The target is a DUF3562 domain-containing protein from Syntrophus, or possibly one domain of it. The site of interest is mostly helical and includes a short loop.

Target sequence: MEPLKLGEETERKKHQQSIEDLCRLLEMPMEKISAAYAQELEMMRHTAKIKEFLPILVSRKVKSFLRRP

The binder is a nanobody that begins as: QVQLQQSGGGLVQAGGSLRLSCAASGRSLSGRVTGWFRQAPGKEREFVGGIFWEDGAATYADSVRGRFTISRDDAKATVYLQMNSLKPEDTAVYYCATFHEEDLQYLNPSDLIWGQGTQVTVSS

Modelled complex:
Amino acid sequence: MEPLKLGEETERKKHQQSIEDLCRLLEMPMEKISAAYAQELEMMRHTAKIKEFLPILVSRKVKSFLRRP
Amino acid sequence: QVQLQQSGGGLVQAGGSLRLSCAASGRSLSGRVTGWFRQAPGKEREFVGGIFWEDGAATYADSVRGRFTISRDDAKATVYLQMNSLKPEDTAVYYCATFHEEDLQYLNPSDLIWGQGTQVTVSS
């Protein structure tokens, strides 16, 4: 696996932290959270104006989606 | 309808700390997010960090991550920006804004209703 550029690595770390927090909050496997997170991130990243909010926006969407039966 | 009153700030030596406050009046912050932004001389206004009121989730710009912490006091409808390990590059006017989370994805920072601003100056 090739190393990411510094900016991409930092962005990836932010999303990783969000995924870890979601796993803890929802008490669900990392694999399930990561898959849902990645899907929502891809849907949102092209429209977001302030990309620094993406980890929170995606996390809230994933939390809302997965908390419901 | 939401009014934001900022306080804190001032002059501090590099390595020092400051805490900024952003108090909302007259309204519940349920369903909202509070963001911190800053504008240094000769630069465009930039996002610093933000916090969602529902669960306290916070995010930060890379330039401040690990040094700044955003927290909230729900009873006082107040958001705090704790700034540690300050650098001369953090010198700027800092602004807060509160908005509905549904609007966040499409917000242009120039469209936000801003607080009055608080000067932070970090000397070497």

Numbering runs sequentially along each chain, not by an antibody scheme. The site spans target Thr10, Lys14 and the stretch from Met44 to Arg60, with Ala48, Lys49 and Ile50 in the loop.

Every structure and verdict on binding here comes from computation, not measurement. Each step makes mutations in the binder and compares the result with the reference, the best design so far.

## Step 1: Positions 106 and 108

The starting design has no reliable pose, so its contacts are unknown. What do Tyr106Asp and Asn108Phe do in CDR3?

Predicted affinity holds about level. The pose remains uncertain, and the start stays the reference.

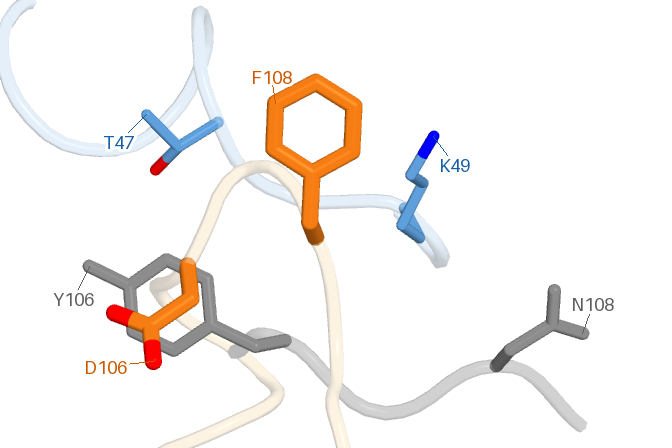
Tyr106Asp and Asn108Phe near target Thr47 and Lys49, with old side chains gray, new ones orange and target residues blue. Dashes in these pictures mark polar contacts in a single prediction; the description keeps to bonds found in a majority of the models.

## Step 2: Positions 54 and 105

Again without known contacts, what follows from Glu54Asp in CDR2 and Gln105Leu in CDR3?

The modelled interaction gets stronger, and this becomes the reference. A pose emerges with Leu105 against target Ala48 and Leu57, while Asp54 has no lasting partner. Leucine suits that nonpolar patch and is the likelier contributor, though neither mutation is tested alone.

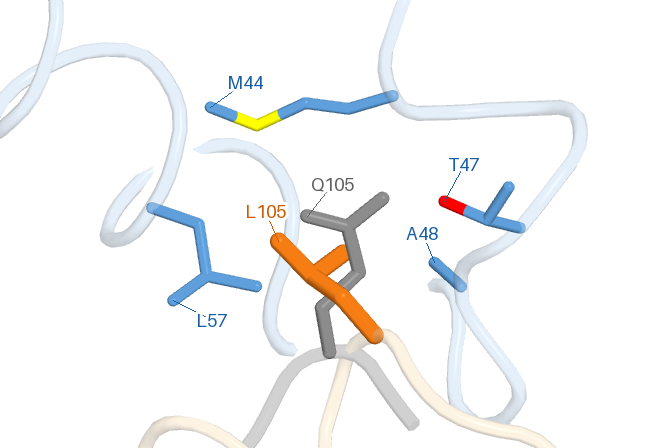
Gln105Leu beside target Met44, Thr47, Ala48 and Leu57.

## Step 3: Two aromatic residues

Phe52 in CDR2 lies against target Phe53, Ile56, Leu57 and Arg60, while Tyr106 grazes target Thr47 and Lys49. How do Phe52Glu and Tyr106Trp fare?

The variant underperforms badly in silico, with no dependable pose. Putting a charge against a largely hydrophobic surface is the probable cost.

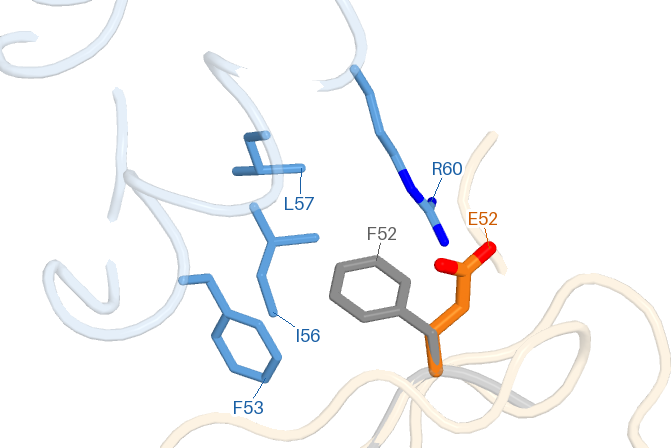
Phe52Glu, laid onto the earlier pose, with target Phe53, Ile56, Leu57 and Arg60.

## Step 4: An amide and a ring

Asp55 in CDR2 forms a salt bridge with target Arg60, and Tyr106 sits at the interface's edge. What about Asp55Asn with Tyr106Phe?

Predicted affinity falls, and the pose becomes uncertain. Asparagine keeps aspartate's shape without its charge, so the missing salt bridge is the natural suspect.

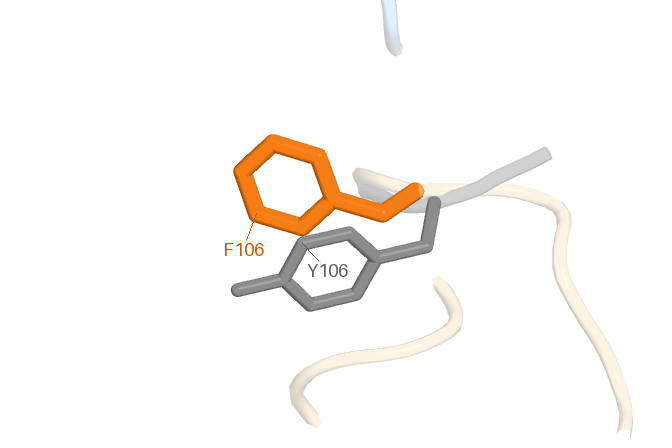
Tyr106Phe, with no target residue close enough to draw.

## Step 5: Positions 34 and 58

Thr34 in CDR1 has no stable target contact, and Ala58 in CDR2 just brushes target Ile56. Do Thr34Val and Ala58Ser matter?

The pair outperforms the reference in silico and is carried forward. Val34 still has no partner and Ser58 still only brushes Ile56, so the contacts leave the gain unexplained.

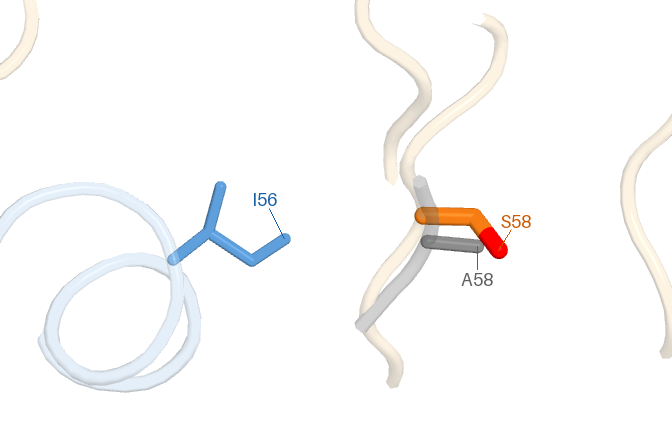
Ala58Ser next to target Ile56.

## Step 6: Acids in CDR3

Glu101 forms a salt bridge with target Arg60. Leu104 rests on target Phe53 and Leu57, and its backbone hydrogen-bonds to that of target Lys49. What happens with Glu101Asp and Leu104Glu?

The modelled interaction gets weaker, and the pose shifts. Asp101 keeps the salt bridge, but Glu104 only skims target Met44 and Lys61, and binder Phe52 leaves target Phe53 and Leu57. Losing leucine's packing and backbone bond probably loosens the loop.

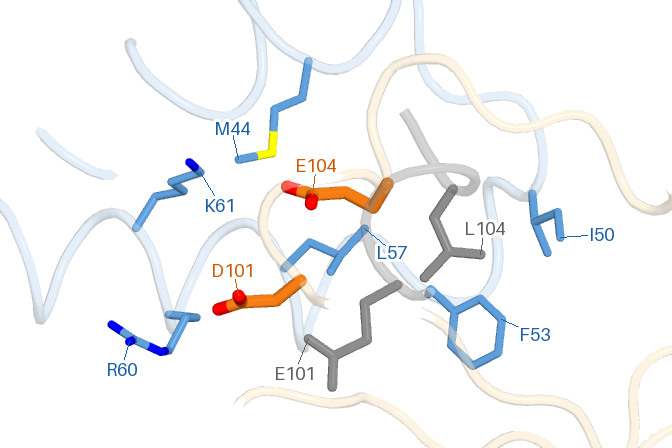
Leu104Glu and Glu101Asp among target Met44, Ile50, Phe53, Leu57, Arg60 and Lys61.

## Step 7: Serine and proline

Phe52 and Leu104 both cover target Phe53 and Leu57. Where do Phe52Ser and Leu104Pro lead?

Predicted affinity falls. In a shifted pose, Ser52 hydrogen-bonds to target Arg60 and binder Asp54 pairs with that arginine, but Pro104 makes no steady contact. These polar gains apparently cannot replace the hydrophobic cover, and proline has no backbone NH to donate.

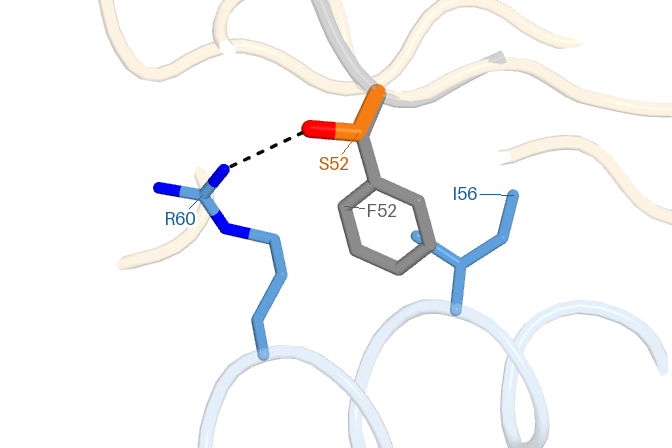
Phe52Ser near target Ile56 and Arg60, with the old binder laid onto the new pose.

## Step 8: Positions 55 and 59

Asp55 pairs with target Arg60. Thr59 in CDR2 hydrogen-bonds to the backbone of target Glu52 and leans on that residue and Phe53. What is the effect of Asp55Leu with Thr59Ser?

The modelled interaction gets much weaker, leaving no trustworthy pose. Leucine cannot form the salt bridge, and serine lacks threonine's methyl group for packing. Either loss could contribute.

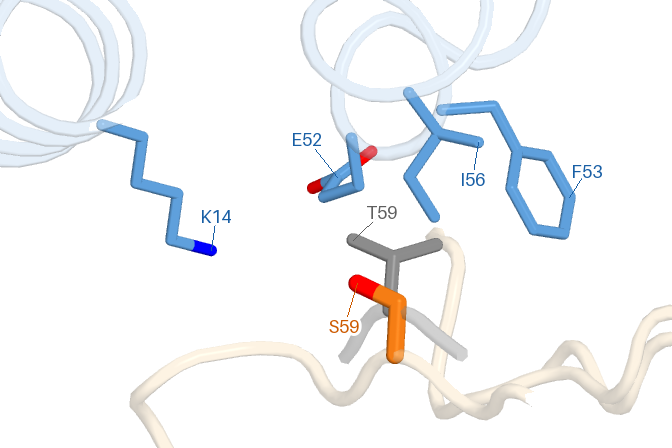
Thr59Ser with target Lys14, Glu52, Phe53 and Ile56.

## Step 9: Across CDR2

Gly50 grazes target Phe53, Ala57 rests on target Ile56, Phe52 covers the hydrophobic patch, and Thr59 holds target Glu52. How does the set Gly50Ala, Phe52Ile, Ala57Met and Thr59Glu compare?

It underperforms in silico, in a shifted pose. Ala50 meets target Phe53 and Ile56, Ile52 retains only Ile56 and Arg60, and Met57 reaches target Ser59, Arg60 and Lys63. Glu59 hydrogen-bonds to target Ser18 and Ser59 but approaches the like-charged Asp21. That repulsion, and binder Phe37 and Phe47 leaving target Ile50, may outweigh the new contacts.

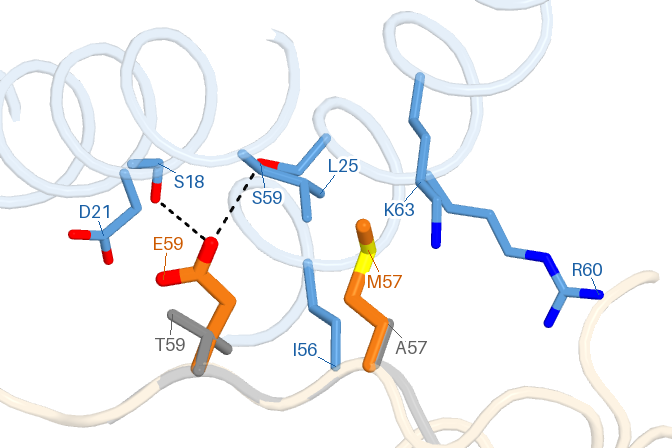
Thr59Glu and Ala57Met with target Ser18, Asp21, Leu25, Ile56, Ser59, Arg60 and Lys63, the old binder laid onto the new pose.

## Step 10: Polar residues in three loops

Val33 packs against target Phe53 and Leu107 against target Lys49, while Asp55 and Thr59 hold target Arg60 and Glu52. What comes of Val33Glu, Asp55Ser, Thr59Asp and Leu107Gln?

Predicted affinity falls steeply, and no pose is convincing. The salt bridge is removed, and acids would face target Phe53 and Glu52. All are plausible costs that this step cannot separate.

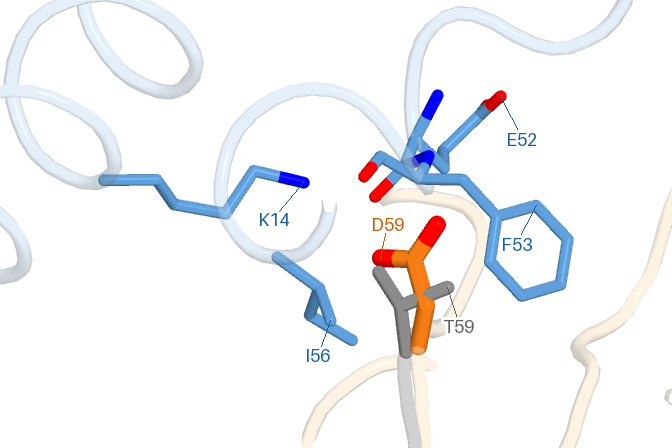
Thr59Asp, laid onto the earlier pose, with target Lys14, Glu52, Phe53 and Ile56.

## Step 11: Positions 106 and 107

Tyr106 lightly touches target Thr47, and Leu107 lies against target Lys49. What do Tyr106Gly and Leu107Arg bring?

The modelled interaction gets stronger, making this the reference. Gly106 brushes Thr47 and Lys49, and Arg107 makes a backbone hydrogen bond with Lys49. Glycine's flexibility may help CDR3 settle against the target loop, though the two mutations share the credit.

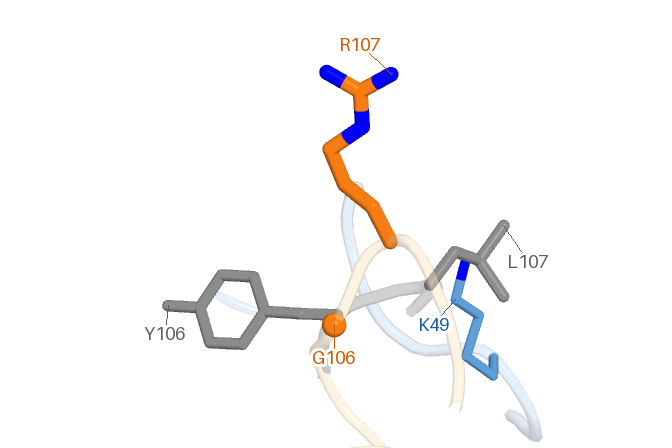
Leu107Arg and Tyr106Gly beside target Lys49.

## Step 12: CDR2 and CDR3 together

Phe52 covers its hydrophobic patch, and Leu105 now touches target Met44, Ala48 and Leu57. Ser58 and Phe99 skim target Ile56 and Ile50, respectively. How do Phe52Lys, Ser58Gly, Phe99His and Leu105Asp perform?

They underperform by a wide margin in silico, without a credible pose. Two hydrophobic contacts become charged, and burying charge against nonpolar surface is probably too costly.

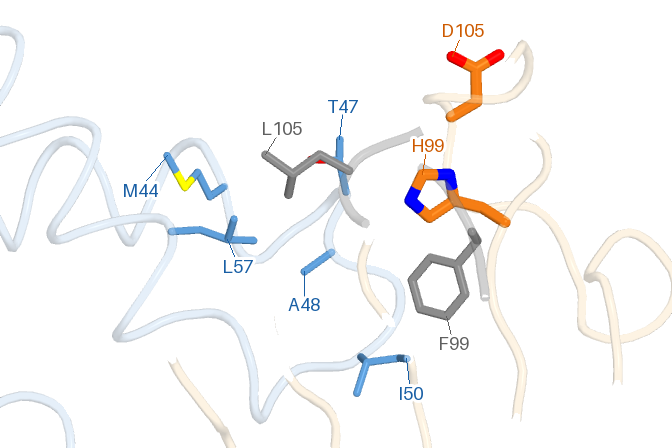
Leu105Asp and Phe99His, laid onto the earlier pose, with target Met44, Thr47, Ala48, Ile50 and Leu57.

## Step 13: Branched side chains

Phe52 spans target Phe53, Ile56, Leu57 and Arg60, while Asp103 hardly reaches target Lys49. What if we make Phe52Ile and Asp103Val?

Predicted affinity falls. Ile52 keeps Phe53 and Arg60 but misses Ile56 and Leu57, and Val103 remains marginal. Hydrophobicity alone seems insufficient at position 52, where the ring covers more surface.

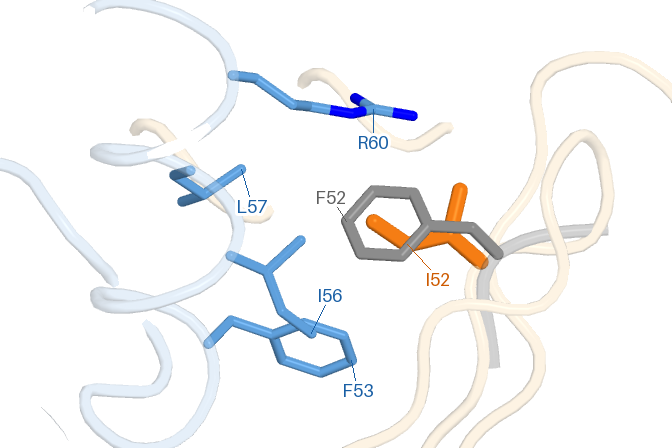
Phe52Ile against target Phe53, Ile56, Leu57 and Arg60.

## Step 14: Positions 102 and 108

Neither Glu102 nor Asn108 contacts the target consistently. Do Glu102Arg and Asn108Ser change anything?

The modelled interaction is essentially unchanged, and the reference stands. Arg102 finds no partner and Ser108 only grazes target Lys49, which may explain why even a charge reversal passes unnoticed.

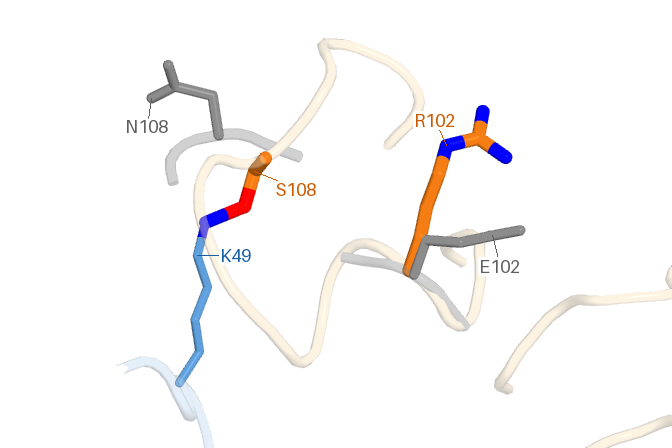
Asn108Ser and Glu102Arg, shown with target Lys49.

## Step 15: Hydrophobic exchanges

Val33, Phe52, Leu104 and Leu105 together cover the target surface around Met44, Ala48, Phe53, Ile56 and Leu57. What is the verdict on Val33Leu, Phe52Ile, Leu104Val and Leu105Tyr?

Predicted affinity falls sharply. Leu33 adds target Leu57, but Ile52 keeps only Ile56 and Arg60, Val104 loses Phe53 despite retaining its backbone bond, and Tyr105 touches only Met44. Binder Thr59 also loses its hydrogen bond. Shape appears to matter as much as greasiness.

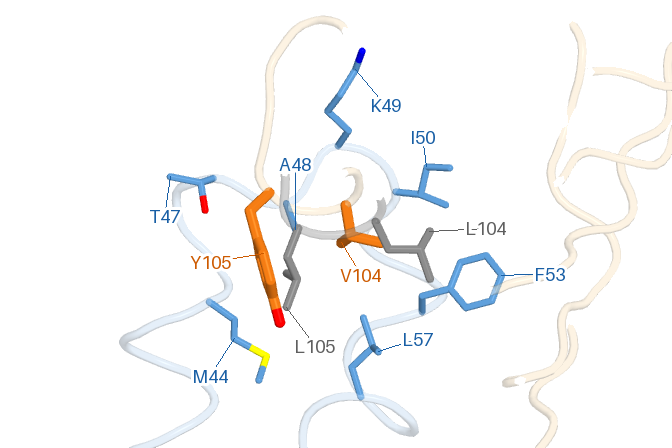
Leu104Val and Leu105Tyr with target Met44, Thr47, Ala48, Lys49, Ile50, Phe53 and Leu57.

## Step 16: CDR1 and CDR3 together

Ser28, Glu102, Asn108 and Leu112 all lack steady target contacts. What results from Ser28Thr, Glu102Arg, Asn108Ser and Leu112Phe?

This variant outperforms the reference in silico and replaces it. Ser108 and binder Asp103 gain backbone hydrogen bonds with target Lys49, and binder Ser110 also bonds to it. Since Glu102Arg and Asn108Ser together were neutral in step 14, Thr28 or Phe112 seems necessary. Neither touches the target steadily, so they may act through loop shape.

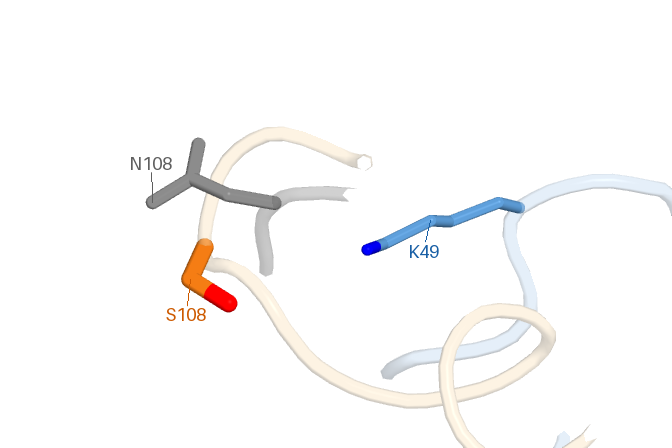
Asn108Ser beside target Lys49.

## Step 17: Two hydroxyl groups

Gly50 just touches target Phe53, and Phe52 sits on the hydrophobic patch. How are Gly50Ser and Phe52Tyr received?

The modelled interaction gets far weaker, and the pose cannot be assigned. Both mutations add bulk and polarity beside nonpolar residues, so crowding or a buried hydroxyl may be responsible.

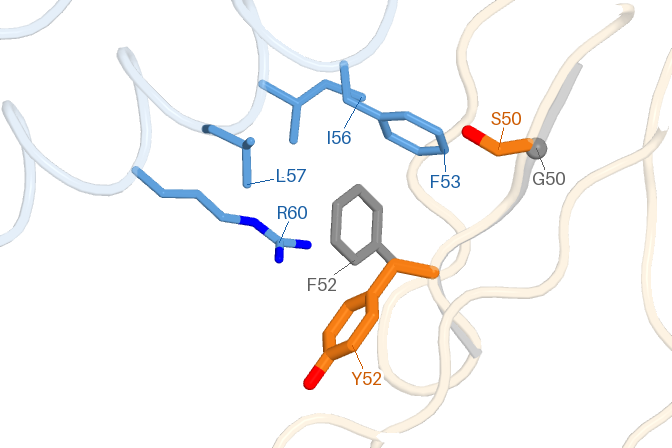
Phe52Tyr and Gly50Ser, laid onto the earlier pose, with target Phe53, Ile56, Leu57 and Arg60.

## What the target wants

The best design comes from step 16 and carries the mutations of steps 2, 5, 11 and 16. It far outperforms the start in silico, although its predicted interface is only moderately confident.

Final sequence: QVQLQQSGGGLVQAGGSLRLSCAASGRTLSGRVVGWFRQAPGKEREFVGGIFWDDGASTYADSVRGRFTISRDDAKATVYLQMNSLKPEDTAVYYCATFHERDLLGRSPSDFIWGQGTQVTVSS

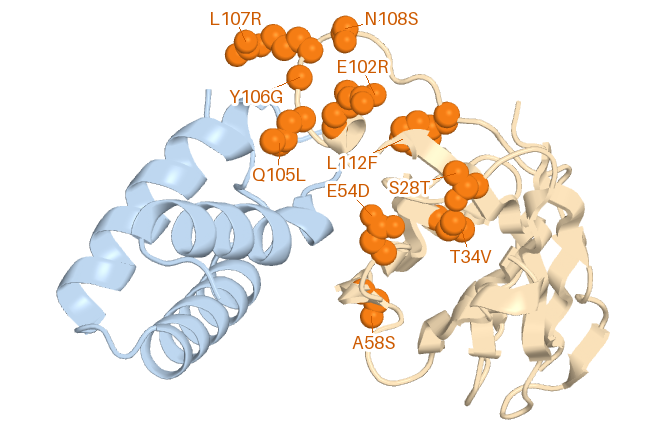
The final complex, with the target pale blue, the binder pale orange and side chains that differ from the start as orange spheres.

The predictions favor close-fitting hydrophobic cover for target Phe53, Ile56 and Leu57, extending to Met44 and Ala48. The binder supplies phenylalanine at 52 and leucines at 104 and 105, supported by Val33 and Ala57, while framework Phe37 and Phe47 cover target Ile50. Every variant replacing Phe52, Leu104 or Leu105 underperforms in silico, though always alongside other mutations.

Around this core, the models favor acids at binder positions 55 and 101 for target Arg60, and threonine at 59 for the backbone of target Glu52. Framework Asp62 pairs with target Lys14. The target loop is held mainly through backbone hydrogen bonds, with binder Gly106 meeting Thr47, and binder Asp103, Leu104 and Ser108 meeting Lys49, assisted by Ser110.

The predictions argue against charged or polar side chains on the hydrophobic patch, against reshaping the residues that already fit it, and against removing the charge at binder position 55 or adding one at 59.